# Substitutions in an antibody Fv against PTS transporter subunit EIIB

The target is PTS transporter subunit EIIB from Klebsiella pneumoniae.

Target sequence: MNYNEIAEKIIHEVGGAKNIDNVYNCMTRLRFELKNESLANDEKIKSISGVTGIVRQGGAVSINHW

Starting Fv, with heavy chain (HC) and light chain (LC) each numbered sequentially: VH: EVQLVESGGGLVQPGGSLRLSCAASGFTLSSYRMHWVRQAPGKGLEWVASINTDEGSTYYADSVKGRFTISADTSKNTAYLQMNSLRAEDTAVYYCARDRNGGTFLGLTTLAYWGQGTLVTVSS VL: DIQMTQSPSSLSASVGDRVTITCRASQSELVNVAWYQQKPGKAPKLLIYSDDRLQSGVPSRFSGSRSGTDFTLTISSLQPEDFATYYCQQSHFLSPLVTFGQGTKVEIK

Predicted complex (target, then binder):
């Protein structure tokens, strides 16, 4: 599974582009500022190959990958 | 206060070269993606090139690939557009622009800060 | 790859009218849209980002929305200073490419 396929799955599971206000990459972390954080499903996100964790902090949902 | 000031525009013959500069102030260039957008007289906006100044990745519109090179000098807080093999259809006002937020993510481009533009005229 | 169609190319309206401008993208799940205003001789100004978020300092009469692959800019009550050209701009989350719509010139009757 290439990087684009993983990123596409992550974007889908955080609610798609319609739910994303901002996203940026910090080291091994994608930090999402979402319109509605409840649309991000932790269990589905954790099940994506290449995802090592999920953290909710500071009004953002951060998804670790590597 | 974020400011972007373009310079280097002018009149050039077809086949010539110009280098545009975009001097940035009020932020650190290395934290943001930078862009060039052009507008031919009486026409719409056309994206030209982008650079991720952190990692140095560059991206170009098909209309300028192989002829234009975007770059940045973080020590001078300045982005550049080297334009070679210029054609009449490259005549435009060239704006530099910065993304609204920092980061290196490829696909979310929202151009919140713009310079005033510099005119490039390609004519014989 | 990224395709965007903006309509109308121009319109005439009176002060106080509700004005609607539409952009259609090739897909919706991986796409956000931003809207810009440009007055003659000036750089574009960001109005709306992430489909429907109002940029700081922009009057609340401007709003954005999406429905499927259709993205809309609305001016709820047109003001004299809103005479300008408006551009949509598509971003695709997996592509570095940036695409602008063709523009909509708003003329005041």
């Amino acid at each position: 599974m290439n990087y684009n396929e993983i990123a596409e799955k992550i974007i889908h599971e955080v609610g798609g582009a319609k739910n994303i206000d901002n996203v940026y990459n910090c080291m091994t972390r994608l930090r999402f500022e979402l319109k509605n954080e409840s649309l991000a499903n932790d269990e589905k996100i954790k099940s994506i190959s290449g995802v090592t964790g999920i953290v909710r902090q500071g009004g953002a949902v951060s998804i670790n990958h590597w | 206060e974020v400011q972007l000031v373009e310079s280097g525009g002018g009149l050039v013959q077809p086949g010539g070269s110009l280098r545009l500069s975009c001097a940035a102030s009020g932020f650190t260039l290395s934290s943001y993606r930078m862009h060039w957008v052009r507008q031919a007289p009486g026409k719409g906006l056309e994206w030209v090139a982008s650079i991720n100044t952190d990692e140095g990745s560059t991206y170009y519109a098909d209309s300028v690939k192989g002829r234009f090179t975007i770059s940045a000098d973080t020590s001078k807080n300045t982005a550049y557009l080297q334009m070679n093999s210029l054609r009449a259809e490259d005549t435009a006002v060239y704006y530099c622009a910065r993304d609204r937020n920092g980061g290196t993510f490829l696909g979310l481009t929202t151009l919140a800060y713009w310079g005033q533009g510099t005119l490039v005229t390609v004519s014989s | 790859d990224i395709q965007m169609t903006q309509s109308p190319s121009s319109l005439s309206a009176s002060v106080g009218d509700r004005v609607t401008i539409t952009c259609r993208a090739s897909q919706s799940e991986l796409v956000n849209v931003a809207w810009y205003q440009q007055k003659p001789g000036k750089a574009p100004k960001l109005l709306i980002y992430s489909d429907d978020r109002l940029q700081s300092g922009v009057p609340s009469r401007f709003s954005g929305s999406r429905s499927g692959t259709d993205f809309t800019l609305t001016i709820s009550s047109l003001q004299p200073e809103d005479f300008a050209t408006y551009y949509c701009q598509q971003s695709h989350f997996l592509s570095p490419l940036v695409t602008f719509g063709q523009g909509t010139k708003v003329e005041i009757k």

Every complex described here is a computed model, and every binding outcome is a prediction rather than a measurement.

Trial 1. The substitution is LC Leu94 to Trp, where the leucine rests against Glu8 on a target helix. Computed binding goes down sharply. The variant cannot be placed reliably on the target, so its contacts are unknown, but the indole ring may be too large to fit beside the helix.

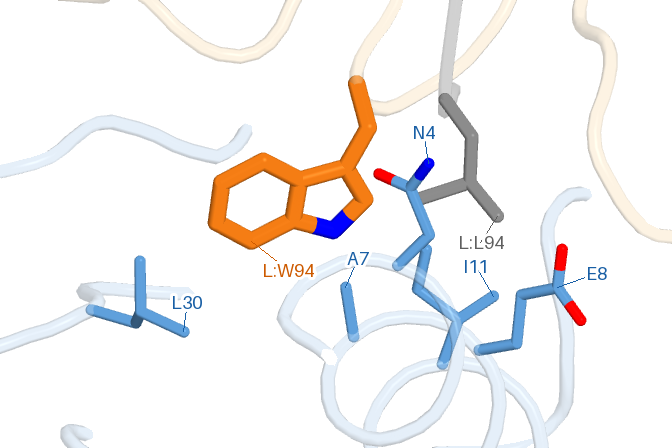
LC Leu94 to Trp, with the old side chain gray, the new one orange, and target residues including Ala7, Glu8 and Ile11 blue. The close-ups each come from a single predicted structure, whose polar contacts are dashed; some don't hold up in repeat predictions, and the text doesn't count them.

Trial 2. LC Arg53 to Thr replaces an arginine that lies against target Asp21 and forms a salt bridge with it, close to the like charge of target Lys35. The variant underperforms the starting design in silico. Threonine hydrogen-bonds to both residues, which apparently does not repay the lost packing and charge pairing.

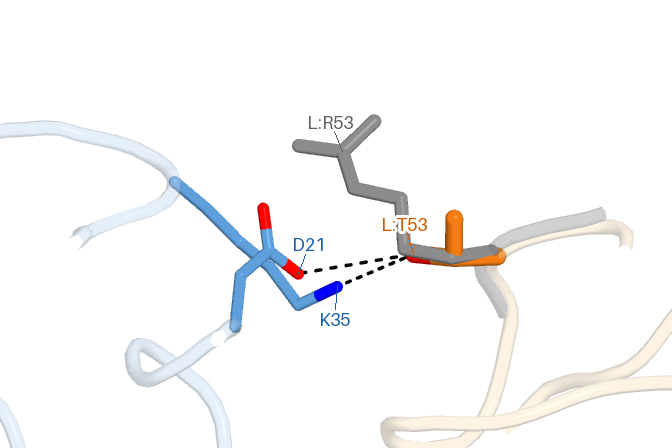
LC Arg53 to Thr, beside target Asp21 and Lys35.

Trial 3. LC Arg53 to Asp reverses the charge of the same salt-bridge partner of target Asp21. The predicted effect is strongly negative. No dependable binding geometry emerges, and repulsion from Asp21 plausibly outweighs any attraction to target Lys35.

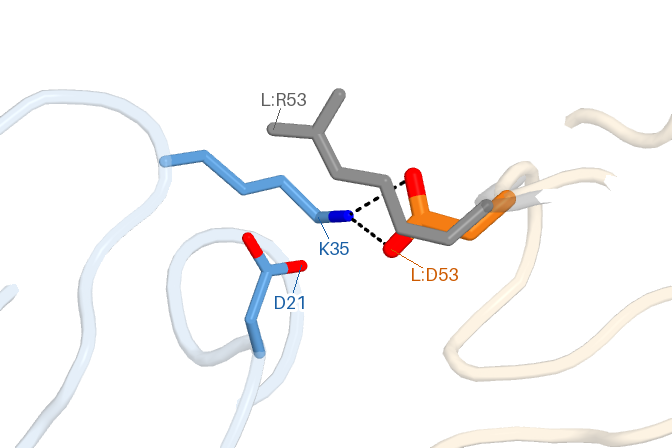
LC Arg53 to Asp, beside target Asp21 and Lys35.

Trial 4. This trial combines LC Glu29 to Arg, LC Ser50 to Thr and LC Phe93 to Tyr. The glutamate hydrogen-bonds to target His12 and, backbone to backbone, Ala17; the serine bonds with target Asp21 and Lys35; the phenylalanine lies on target Ile11, Ala17 and Ile20. The variant scores far below the starting design. Its position on the target is uncertain. The charge reversal, the added methyl or a hydroxyl on a nonpolar patch could each be responsible.

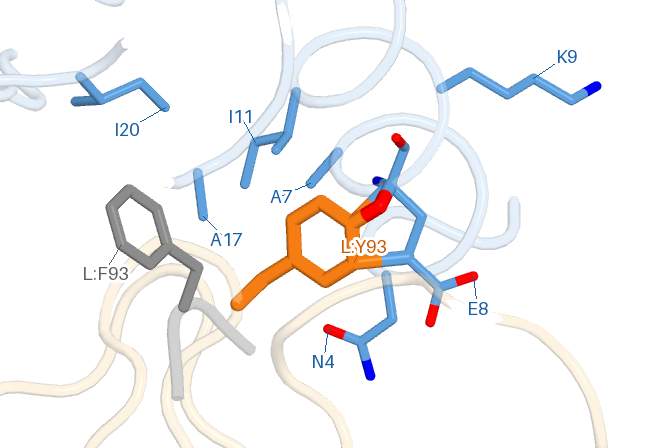
LC Phe93 to Tyr, among target residues including Ile11, Ala17 and Ile20.

Trial 5. The substitutions are HC Thr104 to His, LC Glu29 to Tyr and LC Arg53 to Lys. The threonine grazes target Asn25, while the glutamate and arginine engage target His12 and Asp21, respectively. The set is computed to be unfavorable. The Fv docks differently, with the histidine against target Tyr3, the lysine against target Tyr24 and the tyrosine lacking a lasting partner. Losing the original polar pairings may explain the decline.

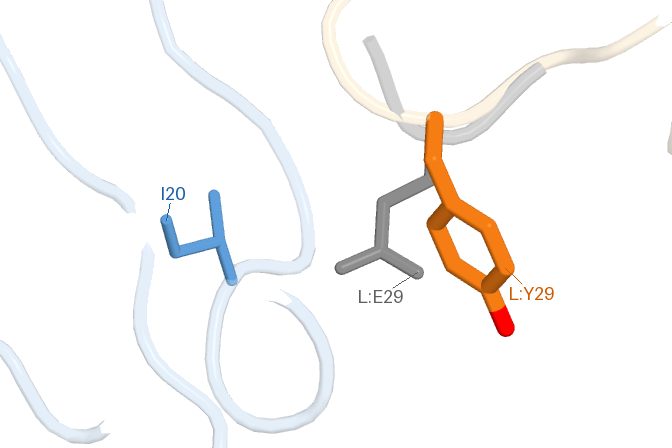
LC Glu29 to Tyr near target Ile20, with the old binder overlaid on the new pose.

Trial 6. LC Leu30 to Tyr changes a side chain that sits against target Glu8 and Ile11. Computed binding goes up, and this variant becomes the working design. Tyrosine keeps both contacts and hydrogen-bonds to the backbone of Glu8, while LC Leu94 gains contact with target Ala7. The ring probably preserves the leucine's packing while its hydroxyl adds a polar attachment to the helix.

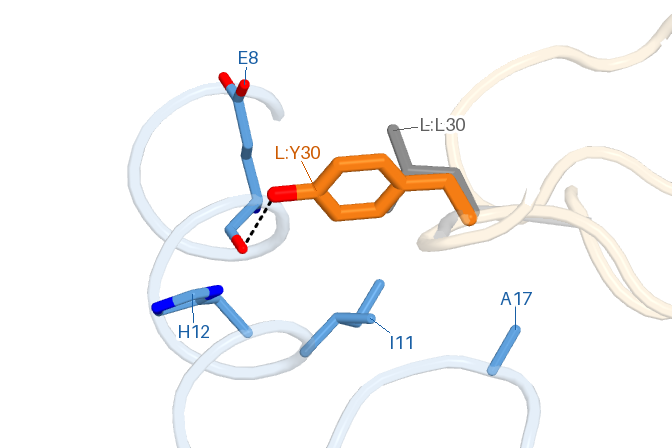
LC Leu30 to Tyr, with target Glu8, Ile11, His12 and Ala17.

Trial 7. HC Leu108 to Ala, LC Arg53 to Asn and LC Ser95 to His come together. The leucine contacts target Asn22, the arginine pairs with target Asp21, and the serine has no consistent partner. The variant outperforms the working design in silico, and all three substitutions are carried forward. The asparagine only brushes target Asp21 and Lys35, and the other new residues make no stable contact, but the HC Leu106 backbone gains a hydrogen bond to target Asn25. The HC loop may settle better, or repulsion from Lys35 may ease; no single substitution can be credited.

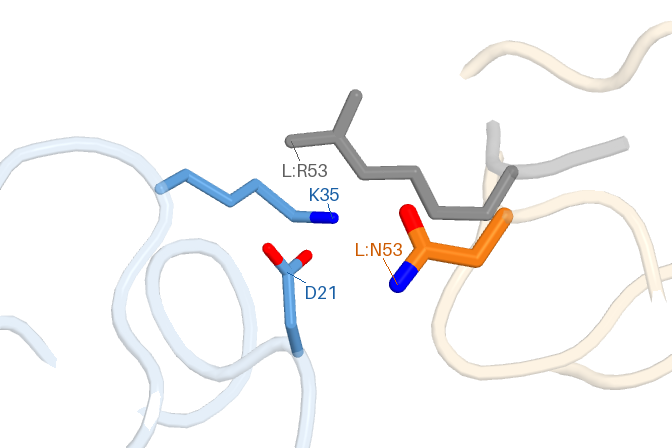
LC Arg53 to Asn, beside target Asp21 and Lys35.

Trial 8. LC Glu29 to Ile replaces the side chain that leans on target His12 and hydrogen-bonds to it. The change is computed to be highly unfavorable. Isoleucine retains the packing and the backbone bond to target Ala17, but cannot bond to His12. The bonds from LC Tyr30 to target Glu8 and LC Ser50 to target Lys35 also disappear, suggesting that the glutamate helps align the wider LC surface.

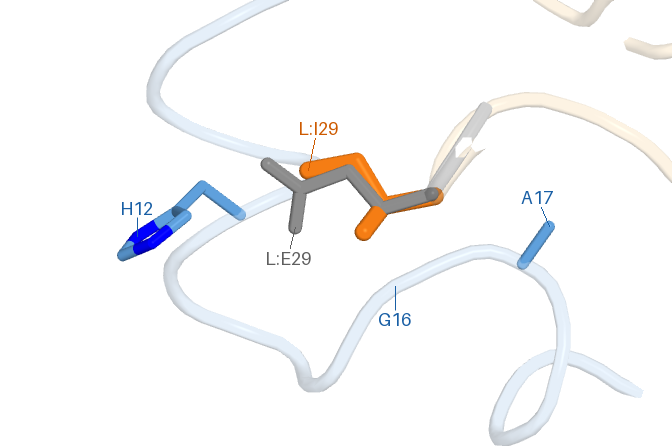
LC Glu29 to Ile, with target His12, Gly16 and Ala17.

Trial 9. This trial makes HC Leu106 to Arg, LC Tyr49 to Phe and LC Phe93 to Leu. Leu106 contacts target Ile11 and Leu30 and bonds to Asn25, Tyr49 skims target Asp21 and Asn22, and Phe93 covers target Ala17, Ile20 and Val23. The variant scores below the working design. The arginine hardly reaches target Asn4, Phe49 grazes Asp21, and Leu93 lies on Ile11 and Ala17. Putting a charge at a hydrophobic contact is a likely cost, despite gains such as a bond from HC Thr104 to target Asn25, but its effect is not isolated.

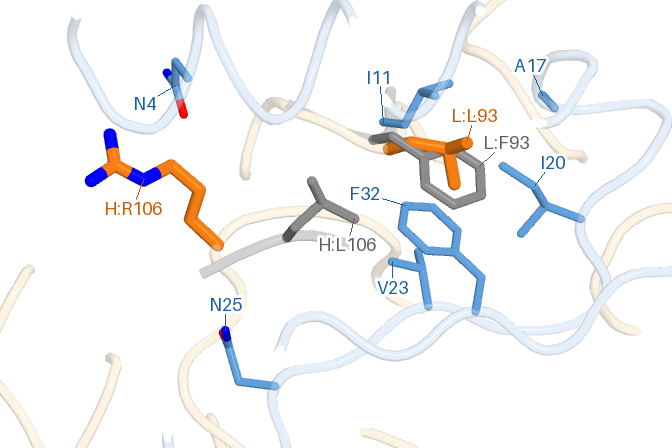
LC Phe93 to Leu and HC Leu106 to Arg, with target residues including Asn4, Ile11, Ala17 and Val23.

Trial 10. LC Asn53 to Ile alters a residue in only light contact with target Asp21 and Lys35. Computed binding goes down. Isoleucine presses against Asp21 and HC Asn101 gains contact with target Tyr24, but LC Ser50 loses its backbone bond to Lys35. A branched, nonpolar side chain probably suits this charged patch poorly.

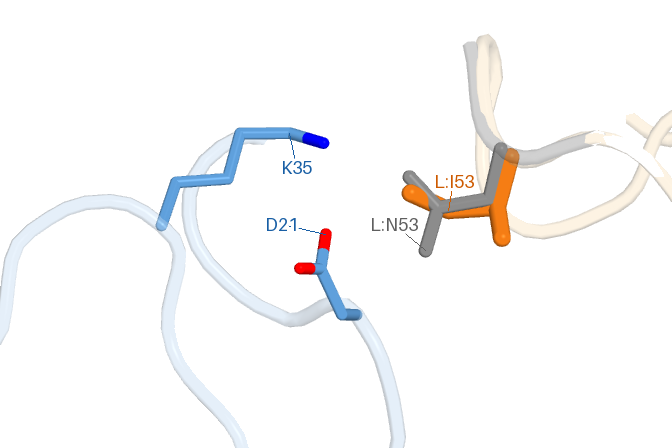
LC Asn53 to Ile, beside target Asp21 and Lys35.

Trial 11. The substitutions are HC Phe105 to Gln, LC Glu29 to Gln and LC Asn53 to Asp. The phenylalanine rests on target Leu30, the glutamate bonds to target His12, and the asparagine brushes target Asp21 and Lys35. The variant greatly underperforms the working design in silico. The model gives no trustworthy arrangement of the complex. Aspartate near Asp21 is a suspect, given trial 3, although the other changes may contribute.

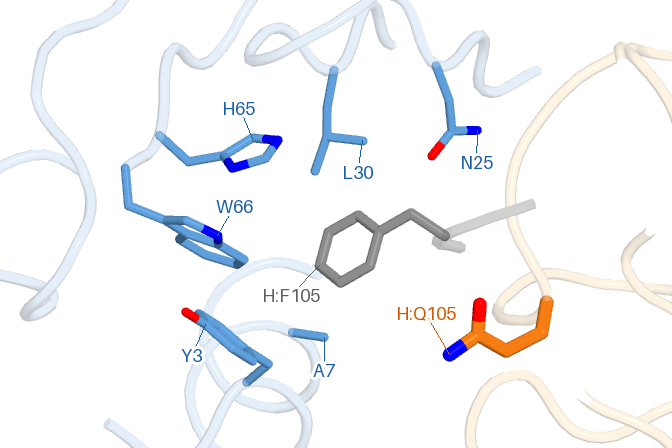
HC Phe105 to Gln, with the variant overlaid on the earlier design's pose, near target residues including Ala7, Leu30 and Trp66.

Trial 12. LC Leu94 to Val shortens a side chain lying against target Ala7 and Glu8. The predicted effect is positive, and the valine joins the working design. It keeps both contacts and adds target Asn4, which LC His95 now touches too. HC Asn101 gains a bond to the target Val23 backbone and contact with Tyr24, although LC Tyr30 and LC Ser50 lose their bonds to target Glu8 and Lys35. Together with trial 1, this suggests that a compact side chain lets the helix seat better.

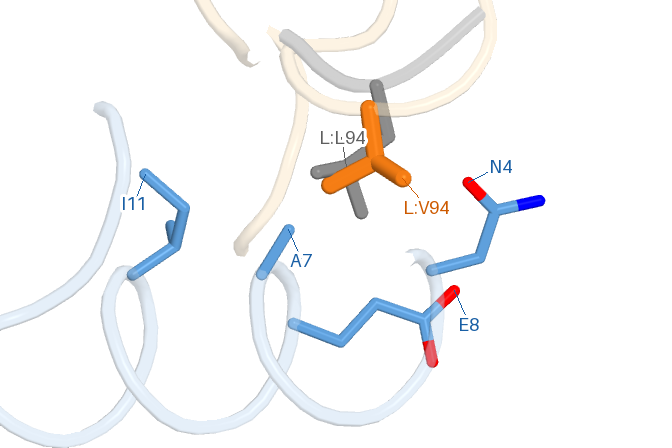
LC Leu94 to Val, with target Asn4, Ala7, Glu8 and Ile11.

Trial 13. HC Arg100 to Ile replaces a hydrogen-bond partner of target Asn22. The variant scores below the working design. Isoleucine scarcely meets Asn22, and neighboring HC Asn101 loses its interactions with target Asn22, Val23 and Tyr24. HC Thr104 gains contact with target Asn25 and LC Ser50 regains its bond to target Lys35, but the polar network along the strand seems to matter more.

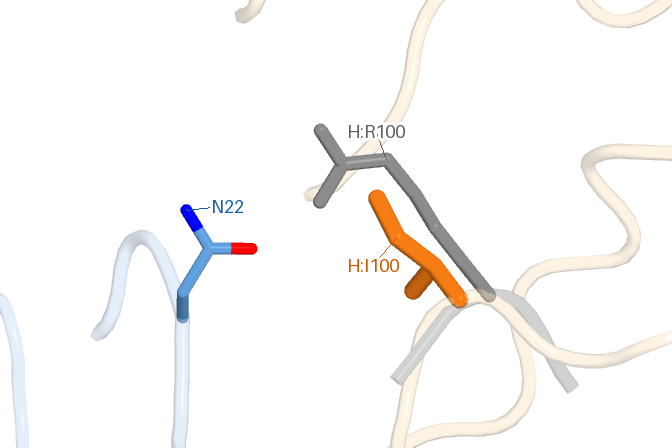
HC Arg100 to Ile, beside target Asn22.

Trial 14. LC Val31 to Pro changes a residue that only grazes target Ala17. Computed binding goes down steeply. With no reliable placement of the variant, contacts cannot explain the drop. Proline restricts the backbone and removes an amide hydrogen, so it may distort the loop carrying LC Glu29 and Tyr30.

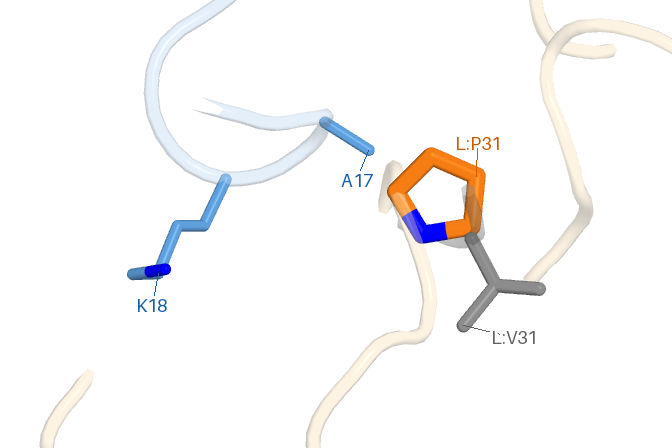
LC Val31 to Pro, beside target Ala17 and Lys18.

Trial 15. LC Asp51 to Val replaces an acidic residue in marginal contact with target Lys18. The predicted effect is large and negative. Valine makes no lasting target contact, LC His95 loses a hydrogen bond to target Glu8, and LC Phe93 gains contact with target Val23. These shifts hardly account for so large a drop; the aspartate may support its loop's shape or attract Lys18 at a distance.

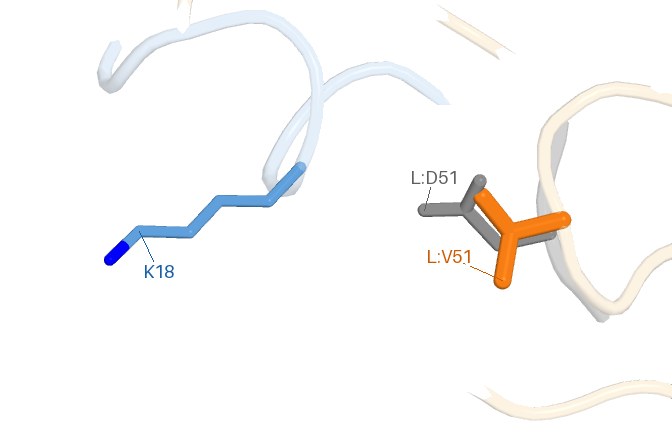
LC Asp51 to Val, beside target Lys18.

Trial 16. HC Asn101 to Ser accompanies two reversions, LC Asn53 to Arg and LC Val94 to Leu. In the working design, Asn101 engages target Asn22, Val23 and Tyr24, Asn53 now hydrogen-bonds to target Asp21, and Val94 touches target Asn4, Ala7 and Glu8. The combination is computed to be unfavorable. Serine keeps only the Asn22 bond, arginine restores the salt bridge but again approaches target Lys35, and leucine trades Asn4 for target Ile11. LC His95 loses its target contacts, while LC Tyr30 and Ser50 regain their bonds. Trial 12 suggests that the leucine bears part of the cost.

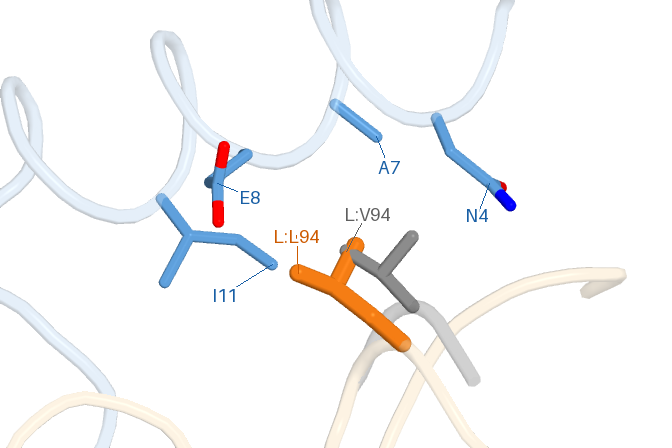
LC Val94 to Leu, with target Asn4, Ala7, Glu8 and Ile11.

Trial 17. HC Phe105 to Asn replaces a ring nestled against target Ala7, Leu30 and Trp66, at a position whose backbone bonds to target Asn25. The variant underperforms the working design in silico. Asparagine merely skims target Tyr3 and Asn25, HC Leu106 loses contact with target Ala7 and Val23, and HC Asn101 loses its bond to Val23. A small polar group probably cannot cover this hydrophobic surface or keep the loop seated.

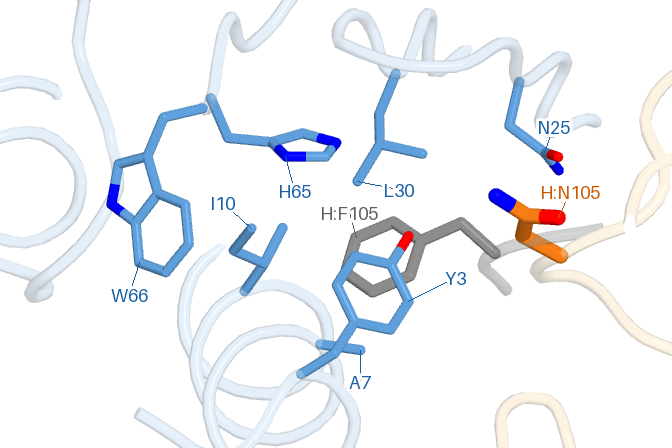
HC Phe105 to Asn, among target residues including Tyr3, Ala7, Leu30 and Trp66.

The best design overall is the one from trial 12, whose computed binding is far above that of the start. It carries HC Leu108 to Ala, LC Leu30 to Tyr, LC Arg53 to Asn, LC Leu94 to Val and LC Ser95 to His, and its interface is modeled with confidence.

Final sequence: VH: EVQLVESGGGLVQPGGSLRLSCAASGFTLSSYRMHWVRQAPGKGLEWVASINTDEGSTYYADSVKGRFTISADTSKNTAYLQMNSLRAEDTAVYYCARDRNGGTFLGATTLAYWGQGTLVTVSS VL: DIQMTQSPSSLSASVGDRVTITCRASQSEYVNVAWYQQKPGKAPKLLIYSDDNLQSGVPSRFSGSRSGTDFTLTISSLQPEDFATYYCQQSHFVHPLVTFGQGTKVEIK

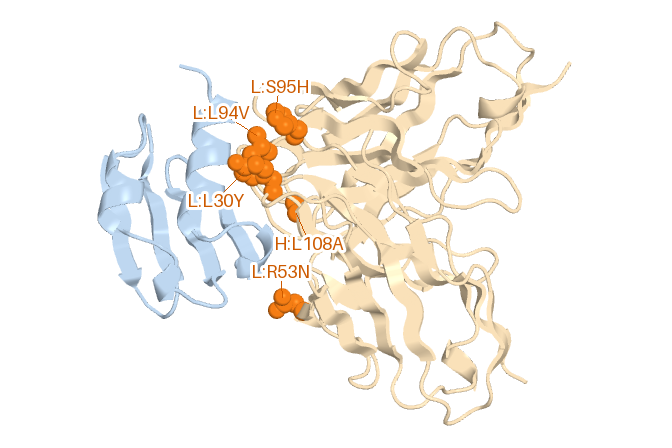
The whole final complex, with the target pale blue, the binder pale orange and side chains that differ from the start as orange spheres.

Against this target, the predictions favor hydrophobic side chains over the nonpolar face formed by its helix and strands. HC Phe105 and Leu106 together cover target Ala7, Ile11, Val23, Leu30, Phe32 and Trp66, while LC Phe93 lies on target Ile11, Ala17 and Ile20. Beside the helix, they favor tyrosine at LC 30 and a compact valine at LC 94.

Around that face, they favor polar partners: LC Glu29 for target His12, and HC Arg100 and Asn101 for the target strand from Asn22 to Tyr24. LC Ser50, Asp52 and Asn53 meet target Asp21 and Lys35, although the gain with Asn53 is seen only alongside HC Ala108 and LC His95. The predictions argue against tryptophan at LC 94, negative charge at LC 53, a small polar residue at HC 105, and isoleucine at LC 29, LC 53 or HC 100. They also favor keeping LC Asp51 and avoiding proline at LC 31, even though both positions make little contact with the target.